The surface this nanobody covers on a bacterial ASCH domain-containing protein is a mix of strands, helices and loops. It offers exposed backbone for hydrogen bonds, positively charged arginines, and patches of aromatic and methionine side chains.

Target sequence: MSVAVQPPLHKANVGSSSLKKYVLTLSKNFMSTHPKAGQPTNFFIKVQQGEKIHTIRGNYELWQKRISEINNGKAVLCIREWSGKPYRSAQTELMQLNKVGLQKIEWTPLGWFIDGVESDVRTKKLARNDGLSLEDFAAWFKGGIVMEDKYNMEPMAIIHFTDFRY

Starting nanobody: QVQLQESGGGLVQAGGSLRLSCAASGSISSNSVMGWYRQAPGKEREFVATIAWDGNTEYADSVKGRFTISRDNAKNTVYLQMNSLKPEDTAVYYCAVSQFAYAGDPSDFDYWGQGTQVTVSS

Predicted starting complex, target first:
């Protein structure tokens, strides 16, 4: 078995008798390294209102495999948030998705690229669709990205909750 | 590709101590969360501890006060100091990284290590 299987994900989500569930947890608050640390993101309500239509996660190859399984009817994506403190509260499930979009996003010495197409001019739209102001998006990604700037070549995944594509 | 390698596991008597290390190769974001999960035979993988780039930590209630997580950002390495070990701490311990702090469920971590065995004898 050369596939990079993460067995605990299958056991941690649901009992073995149900359709496979991949959990995607929305951050309830800005992380400690963000200028707005501890303030609410309001991502849960923004997804409900159609304002936040995607999320950006690391490890494109991992999500490619998961999304293939979701889109082929072998799994569902469960969008959740913690009802209180992470790891010490129940999760509230916002929705389950049986069809999810995927685009590759990279930052390179030449800028941001979505599916190989330069996207620096579209950063405001990218931020808005991720449920963030341009400033907050920049601090969330560019702050960390700037510290690892032109040498962080690992692809990330834009995980689309809707049919919108860049 | 980020790769994670745990070390420091082993056999220890109850009440003893162990220090786990996990070195990450590749680029780790300054907004990342690194953490430890564990899995005992026949049980689900469970959260142990996480640490953000700025040193902010979270612990499972079962280990709070006994375990200390730390990280060395220059070495891309996370540590778990385990004191006052109990037989119920026996498990395979997995290192994990989430690049942008979307860490809520094990499926939210982007990269995982192979695990290191910790056995606490009574």
């Amino acid at each position: 078995m050369s596939v990079a299987v993460q067995p605990p994900l299958h056991k941690a989500n649901v009992g073995s008798s149900s359709l496979k569930k991949y959990v995607l947890t929305l951050s309830k608050n800005f992380m400690s390294t963000h200028p707005k640390a501890g303030q609410p993101t309001n991502f849960f309500i923004k997804v409900q209102q159609g304002e936040k239509i995607h999320t950006i996660r690391g490890n494109y190859e991992l999500w490619q495999k998961r999304i293939s399984e979701i889109n082929n009817g072998k799994a569902v994506l469960c969008i959740r948030e913690w009802s209180g403190k992470p790891y010490r509260s129940a999760q509230t499930e916002l929705m389950q998705l049986n069809k999810v979009g995927l685009q590759k996003i990279e930052w390179t010495p030449l800028g941001w690229f979505i599916d190989g197409v330069e996207s620096d001019v579209r950063t405001k739209k990218l931020a808005r669709n991720d449920g963030l102001s341009l400033e907050d998006f920049a601090a969330w990604f560019k702050g960390g990205i700037v510290m690892e700037d032109k040498y962080n070549m690992e692809p990330m995944a834009i995980i689309h909750f809707t049919d919108f594509r860049y | 590709q980020v790769q994670l390698q745990e070390s420091g596991g082993g056999l220890v008597q109850a009440g003893g101590s162990l220090r786990l290390s996990c070195a990450a190769s590749g680029s780790i974001s300054s907004n990342s969360v690194m953490g430890w999960y564990r899995q005992a035979p026949g049980k689900e993988r469970e959260f142990v501890a996480t640490i953000a780039w700025d040193g902010n930590t979270e612990y499972a209630d079962s280990v709070k006060g006994r375990f200390t997580i730390s990280r060395d950002n220059a070495k891309n390495t996370v540590y778990l100091q385990m004191n006052s070990l109990k037989p119920e701490d026996t498990a395979v311990y997995y290192c994990a990284v989430s690049q942008f702090a979307y860490a809520g469920d094990p499926s939210d971590f982007d990269y995982w290590g192979q695990g290191t065995q910790v056995t606490v004898s009574s």

Numbering is sequential along each chain, with no antibody scheme applied. The binder's CDR3 lies against target V23, T25, R57 to N59 and W140. CDR1 and CDR2 meet the target loop around T33, while framework aromatics rest on target Y87. All structures are computed, and every binding verdict is a prediction drawn from a modelled interface, with nothing measured. Each design is built on and compared with the reference, the best design so far, initially the starting nanobody.

Q: Is Y102N predicted to be affinity-enhancing, affinity-reducing or affinity-neutral?

A: Affinity-neutral, by prediction. The CDR3 tyrosine lies against target R57 and W140 and hydrogen-bonds to the latter. Asparagine keeps the R57 contact and trades W140 for a hydrogen bond to target S27, which may compensate. The reference keeps Y102.

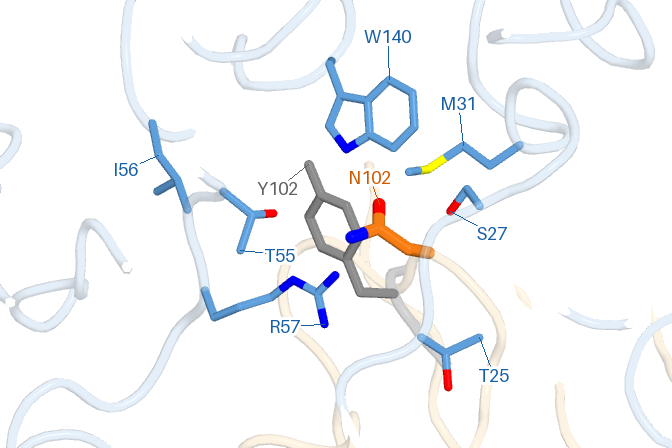
Y102N near target S27, R57 and W140, with the old side chain gray, the new one orange and target residues blue. Each close-up shows one of several predicted models, with close polar atoms joined by dashes; the discussion ignores those that don't recur across predictions.

Q: Any binding benefit from S29Y/F109Y?

A: No predicted benefit, no harm. In CDR1, S29 grazes target G144, whereas tyrosine covers G144 and M147. In CDR3, the hydroxyl of Y109 bonds to target Y87. Binder Y102 also gains target P86, but binder N31 loses its bond to target T33, and A101 leaves target M31. Gains and losses may cancel, and neither edit is kept.

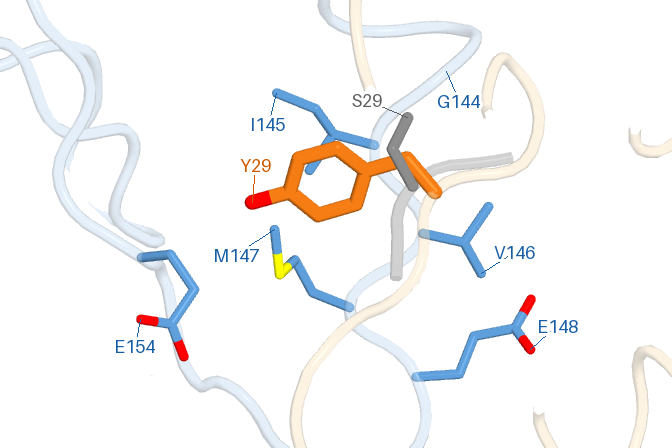
S29Y beside target G144 and M147.

Q: What is your best estimate: does I28H/S30Y strengthen, weaken or preserve binding?

A: Weakens it greatly, by this estimate. In CDR1, H28 gains only a faint contact with target N152, and position 30 trades target M147 for G144. The binder shifts, and its N31 loses target M31, T33 and W140. The new rings may fit this loop poorly, and both are discarded.

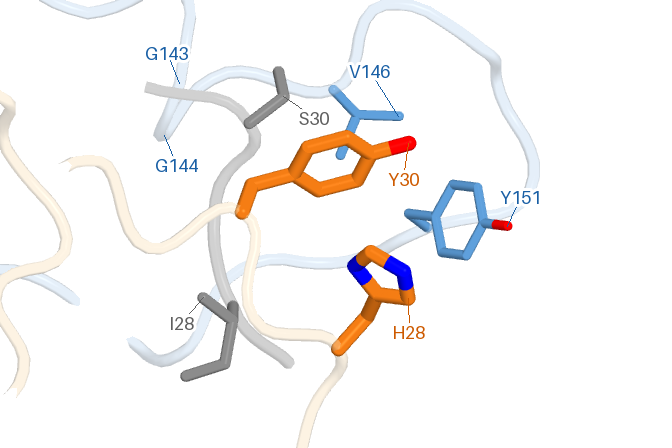
I28H/S30Y near target G143, G144 and Y151, with the old binder laid onto the new pose.

Q: A short answer, please: what is the expected effect of Y102H on binding?

A: Expected to have essentially no effect, so the reference stands. Histidine still lies against target R57 and W140 but lacks tyrosine's hydrogen bond to W140. Together with Y102N, this suggests that the bond is dispensable.

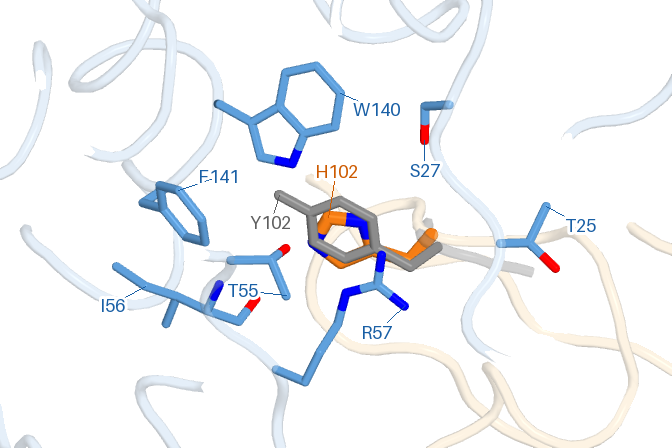
Y102H beside target R57 and W140.

Q: Suppose S29E/S30P/N56R/F109Y is introduced. What happens to binding?

A: It is predicted to weaken sharply, and the edits are dropped. In the reference, S30 meets target M147 and N56 in CDR2 meets target S32, while S29 and F109 make only light contact. The variant cannot be placed reliably. Proline may distort CDR1, though its effect is not isolated.

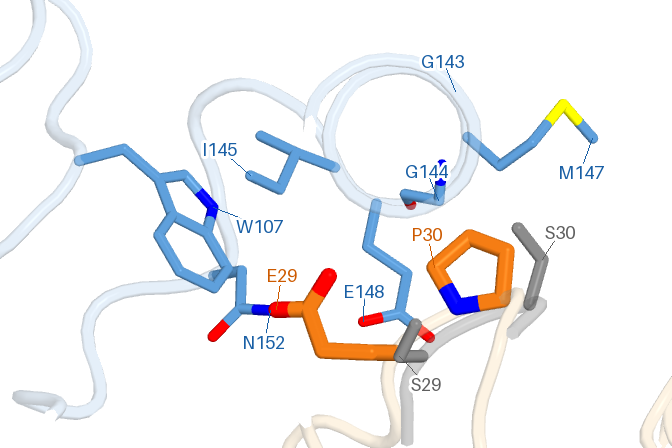
S29E/S30P laid onto the reference pose near target G144 and M147.

Q: How would you categorise S30T/N31L/D110G/Y111N: affinity-enhancing, affinity-reducing or affinity-neutral?

A: Strongly affinity-reducing, as computed, so the reference holds. S30 ordinarily touches target M147, N31 bonds to target T33 and W140, and D110 and Y111 in CDR3 hold target G58, N59 and E154. No dependable pose emerges. Leucine and glycine cannot make side-chain hydrogen bonds, so both loops may lose their grip.

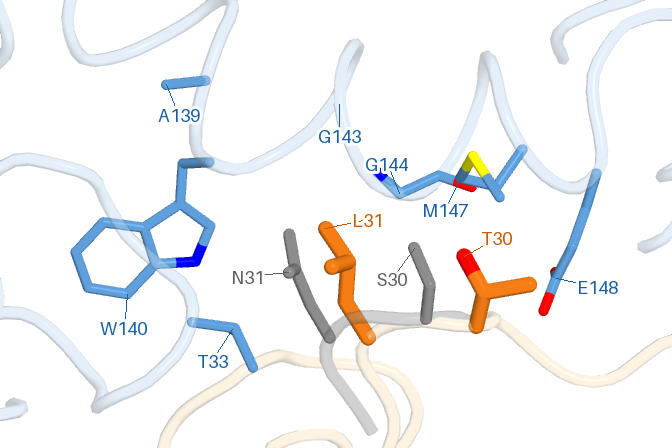
S30T/N31L laid onto the reference pose near target T33, W140 and M147.

Q: Does S30V/Y102R/G104R/D105L bring any binding benefit?

A: None. It is a large predicted liability and is set aside. Besides changing S30 at target M147, it alters CDR3 where Y102 meets target R57, G104 skims target W82 and D105 meets target V23. The new contacts are uncertain, but arginines could crowd this space and repel target R57.

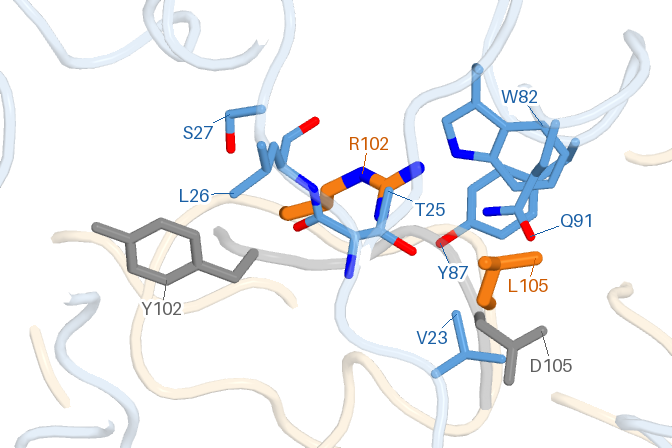
Y102R/D105L laid onto the reference pose near target V23, T25 and W82.

Q: Would you estimate that S29P strengthens, weakens or preserves binding?

A: Weakens it severely, by this estimate, leaving no trustworthy pose. S29 only brushes target G144, and tyrosine is tolerated here alongside F109Y. The likely trouble is therefore proline's restricted backbone or missing amide hydrogen. Serine stays.

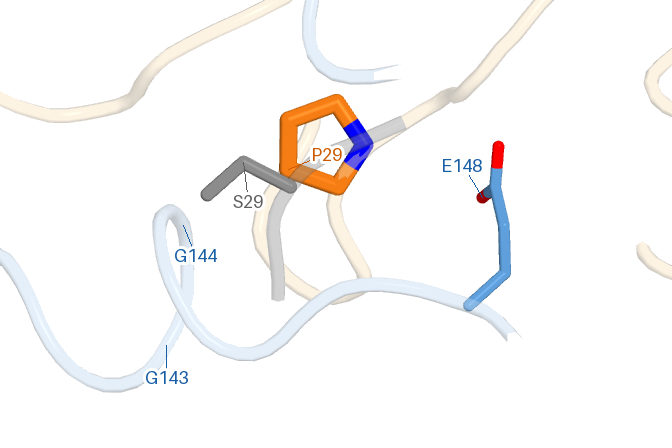
S29P near target G143, G144 and E148.

Q: Briefly, what is the expected effect of W53Y/A103G?

A: Expected to enhance binding, and this design becomes the reference. Either aromatic at CDR2 position 53 only grazes target T33. In CDR3, A103 lightly touches target W82, and glycine lightly touches both T25 and W82. These faint contacts do not explain the gain, and neither edit can be credited alone.

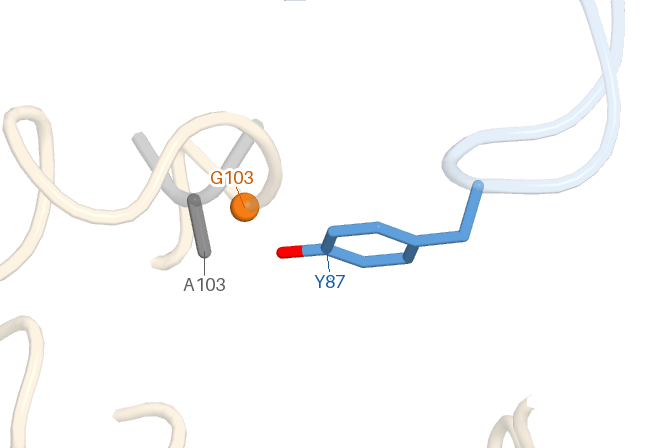
A103G with target Y87.

Q: Suppose the binder acquires D105S. What happens to its binding?

A: It is predicted to improve, and S105 is carried forward. This CDR3 position keeps its contact with target V23 and gains a hydrogen bond to target Q91. A small neutral hydroxyl probably suits the space beside valine better than a carboxylate. Meanwhile, target Y87 loses binder Y37 and gains binder E58.

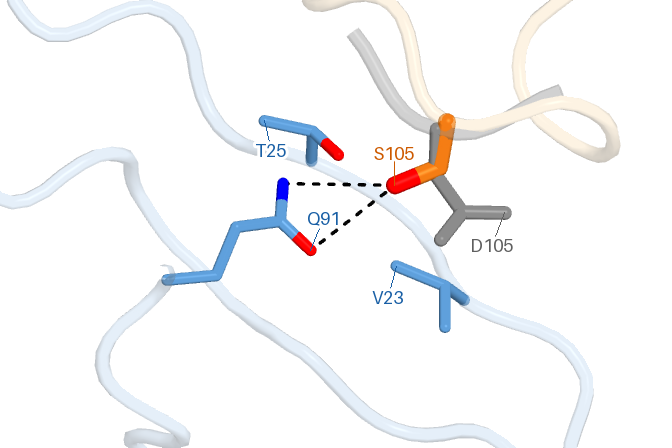
D105S among target V23, T25 and Q91.

Q: Is D108P/Y111F affinity-enhancing, affinity-reducing or affinity-neutral in the model?

A: Strongly affinity-reducing in the model, which finds no convincing placement, so neither edit stays. D108 in CDR3 bonds to the backbone and side chain of target T25 and forms a salt bridge with target R57. Proline can do none of that, making it a likelier cause than Y111F, which retains the ring that meets target N59.

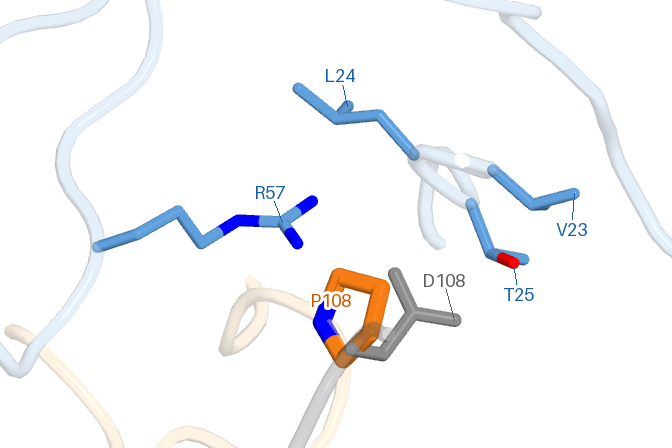
D108P laid onto the reference pose near target T25 and R57.

Q: Any binding benefit from N31Y/G104D?

A: None. The pair is a major predicted liability and is dropped. N31 bonds to target T33 and the backbone of A139 and W140, whereas tyrosine rests on target K142. D104 meets target P86, where glycine skims W82 and Y87. The binder shifts, and despite some new contacts it loses others, including S105 against target V23. Either larger side chain may force the move.

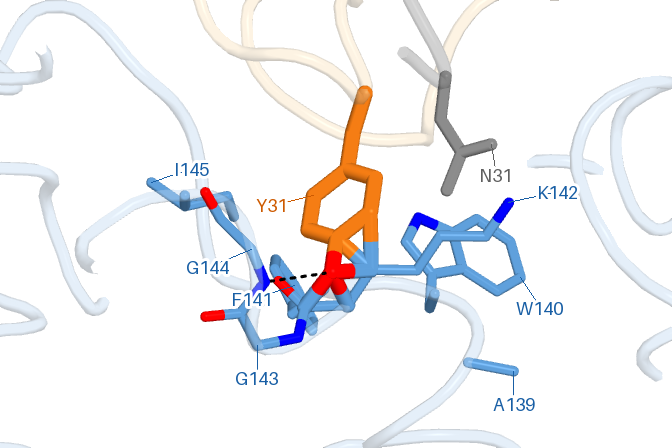
N31Y near target A139, W140 and K142.

Q: By your best estimate, does S107G/Y111L strengthen, weaken or preserve binding?

A: Weakens it greatly, by this estimate, and the reference is unchanged. S107 in CDR3 bonds to the backbone of target V23 and, through its own backbone, to target R66. Y111 leans on target N59. The variant's pose is unresolved, but glycine may loosen the loop and leucine may replace a flat ring poorly.

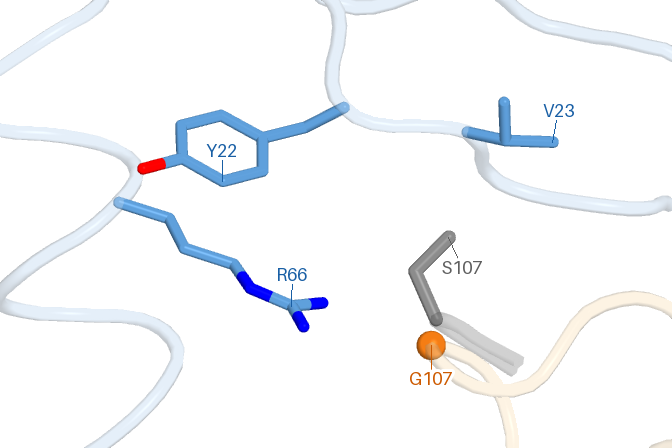
S107G near target Y22, V23 and R66.

Q: What effect is expected from Y59F/S98A?

A: Expected to enhance binding, so both edits join the reference. CDR2 position 59 hardly reaches target R88 with either ring, and CDR3 position 98 has no lasting target contact before or after. Each edit removes a hydroxyl, but the contacts leave the gain unexplained.

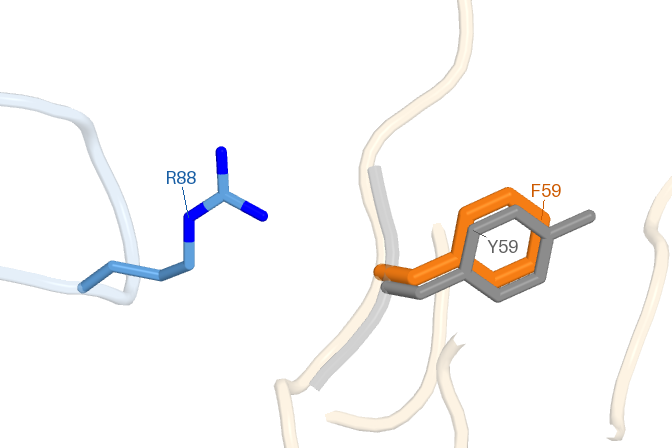
Y59F beside target R88.

Q: Suppose S27A/D108T is introduced. How does binding respond?

A: It is predicted to weaken markedly, with no reliable pose, and the pair is discarded. Binder S27 in CDR1 simply rests on target N152, whereas D108 ties together target T25 and R57. Threonine lacks aspartate's charge, so suspicion again falls on position 108, although it is not changed alone.

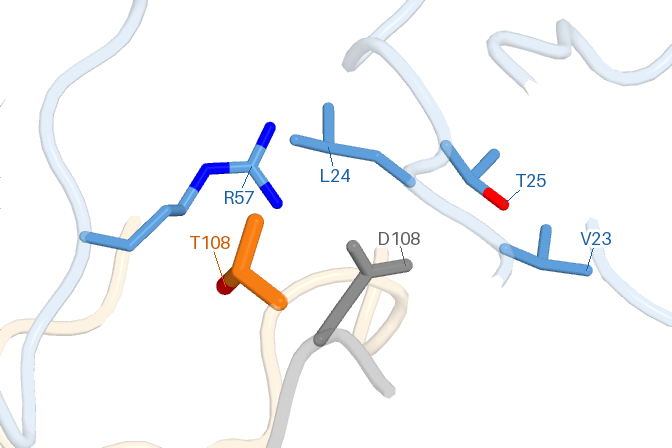
D108T near target T25 and R57.

Q: Which category fits S27R/D54E: affinity-enhancing, affinity-reducing or affinity-neutral?

A: Affinity-reducing, by prediction, so neither edit is kept. R27 exchanges target N152 for a salt bridge with D149, a bond to the G143 backbone and contact with M153. E54 in CDR2 retains aspartate's contacts with target S32 and T33. The contacts do not explain the loss, though ordering longer side chains may carry a cost.

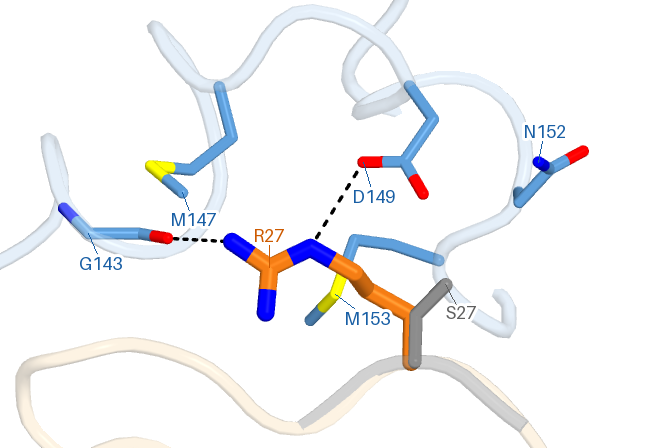
S27R near target G143, D149 and M153.

Q: Is there any binding benefit from S27E/N56Y/D110S/Y111Q?

A: None. It is a heavy predicted liability, and the reference remains. Binder S27 and N56 ordinarily touch target N152 and S32 respectively, while D110 and Y111 hold target G58 and N59. The variant has no credible placement. Losing that CDR3 hold could contribute, as could bringing glutamate near target D149.

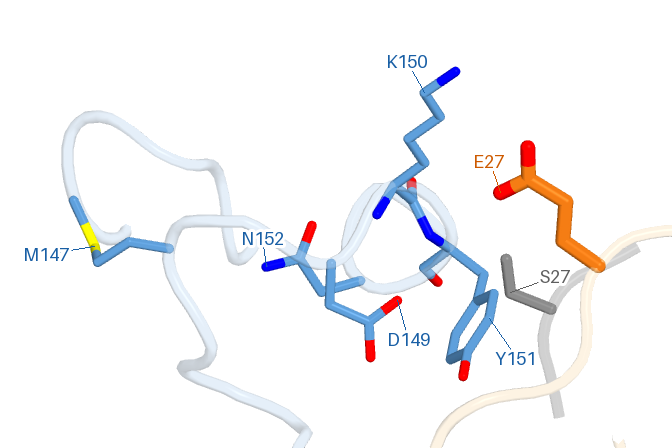
S27E near target D149 and N152.

Q: Could you estimate whether T57A/P106E/S107D/Y111F strengthens, weakens or preserves binding?

A: Strengthens it, by this estimate, and all the edits are kept. D107 retains serine's backbone bond to target R66 and adds a salt bridge to it, a bond to the target V23 backbone, and packing against Y22, V23 and R66. F111 keeps target N59 and adds E154. Binder positions 57 and 106 make no persistent contact either way. Elsewhere, binder Q99 gains target G58 and Y102 loses target W140. The new charge pair is a plausible contributor, but no edit is isolated.

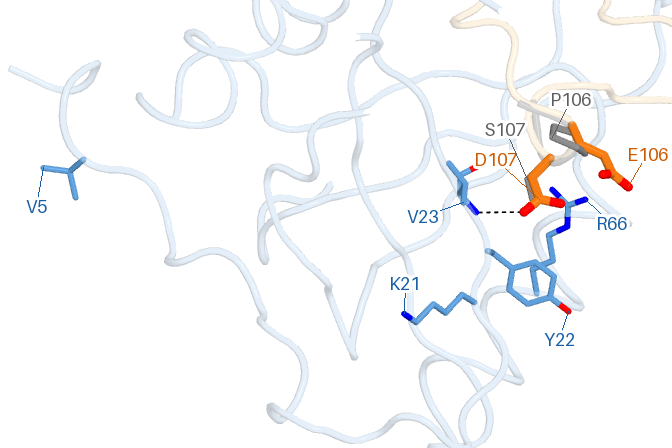
P106E/S107D near target K21, Y22, V23 and R66.

This design is the best overall and is predicted to bind far better than the start. It carries W53Y/T57A/Y59F/S98A/A103G/D105S/P106E/S107D/Y111F.

Final nanobody: QVQLQESGGGLVQAGGSLRLSCAASGSISSNSVMGWYRQAPGKEREFVATIAYDGNAEFADSVKGRFTISRDNAKNTVYLQMNSLKPEDTAVYYCAVAQFAYGGSEDDFDFWGQGTQVTVSS

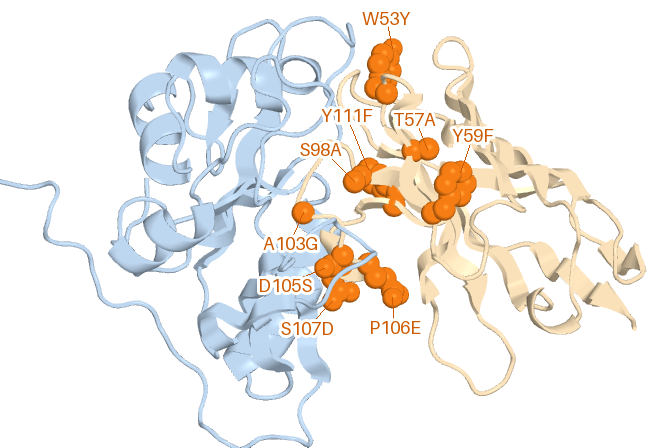
The whole final complex, with the target pale blue, the binder pale orange and side chains that differ from the start as orange spheres.

The predictions favor a CDR3 that matches the target's arginines and exposed backbone with short polar side chains. Binder D108 pairs with target R57 and T25, D107 with target R66 and V23, and D110 with target G58 and N59. Acid is not preferred everywhere: serine at binder position 105, beside target V23 and Q91, is the only gain traced to a single edit. Binder F100 supplies aromatic packing against target W140 and F141, and position 111 appears to suit an aromatic ring against target N59. Position 102 accepts tyrosine, histidine or asparagine.

Outside CDR3, the favored designs keep a compact N31 bonded to the target backbone around W140, D54 at target S32, F47 on target Y87 and an acidic D61 at target R88. The predictions disfavor proline at binder position 29. With less certainty, since these edits come in groups, they also argue against bulky residues at binder positions 30, 31 and 104, and against giving up D108, D110 or the ring at 111.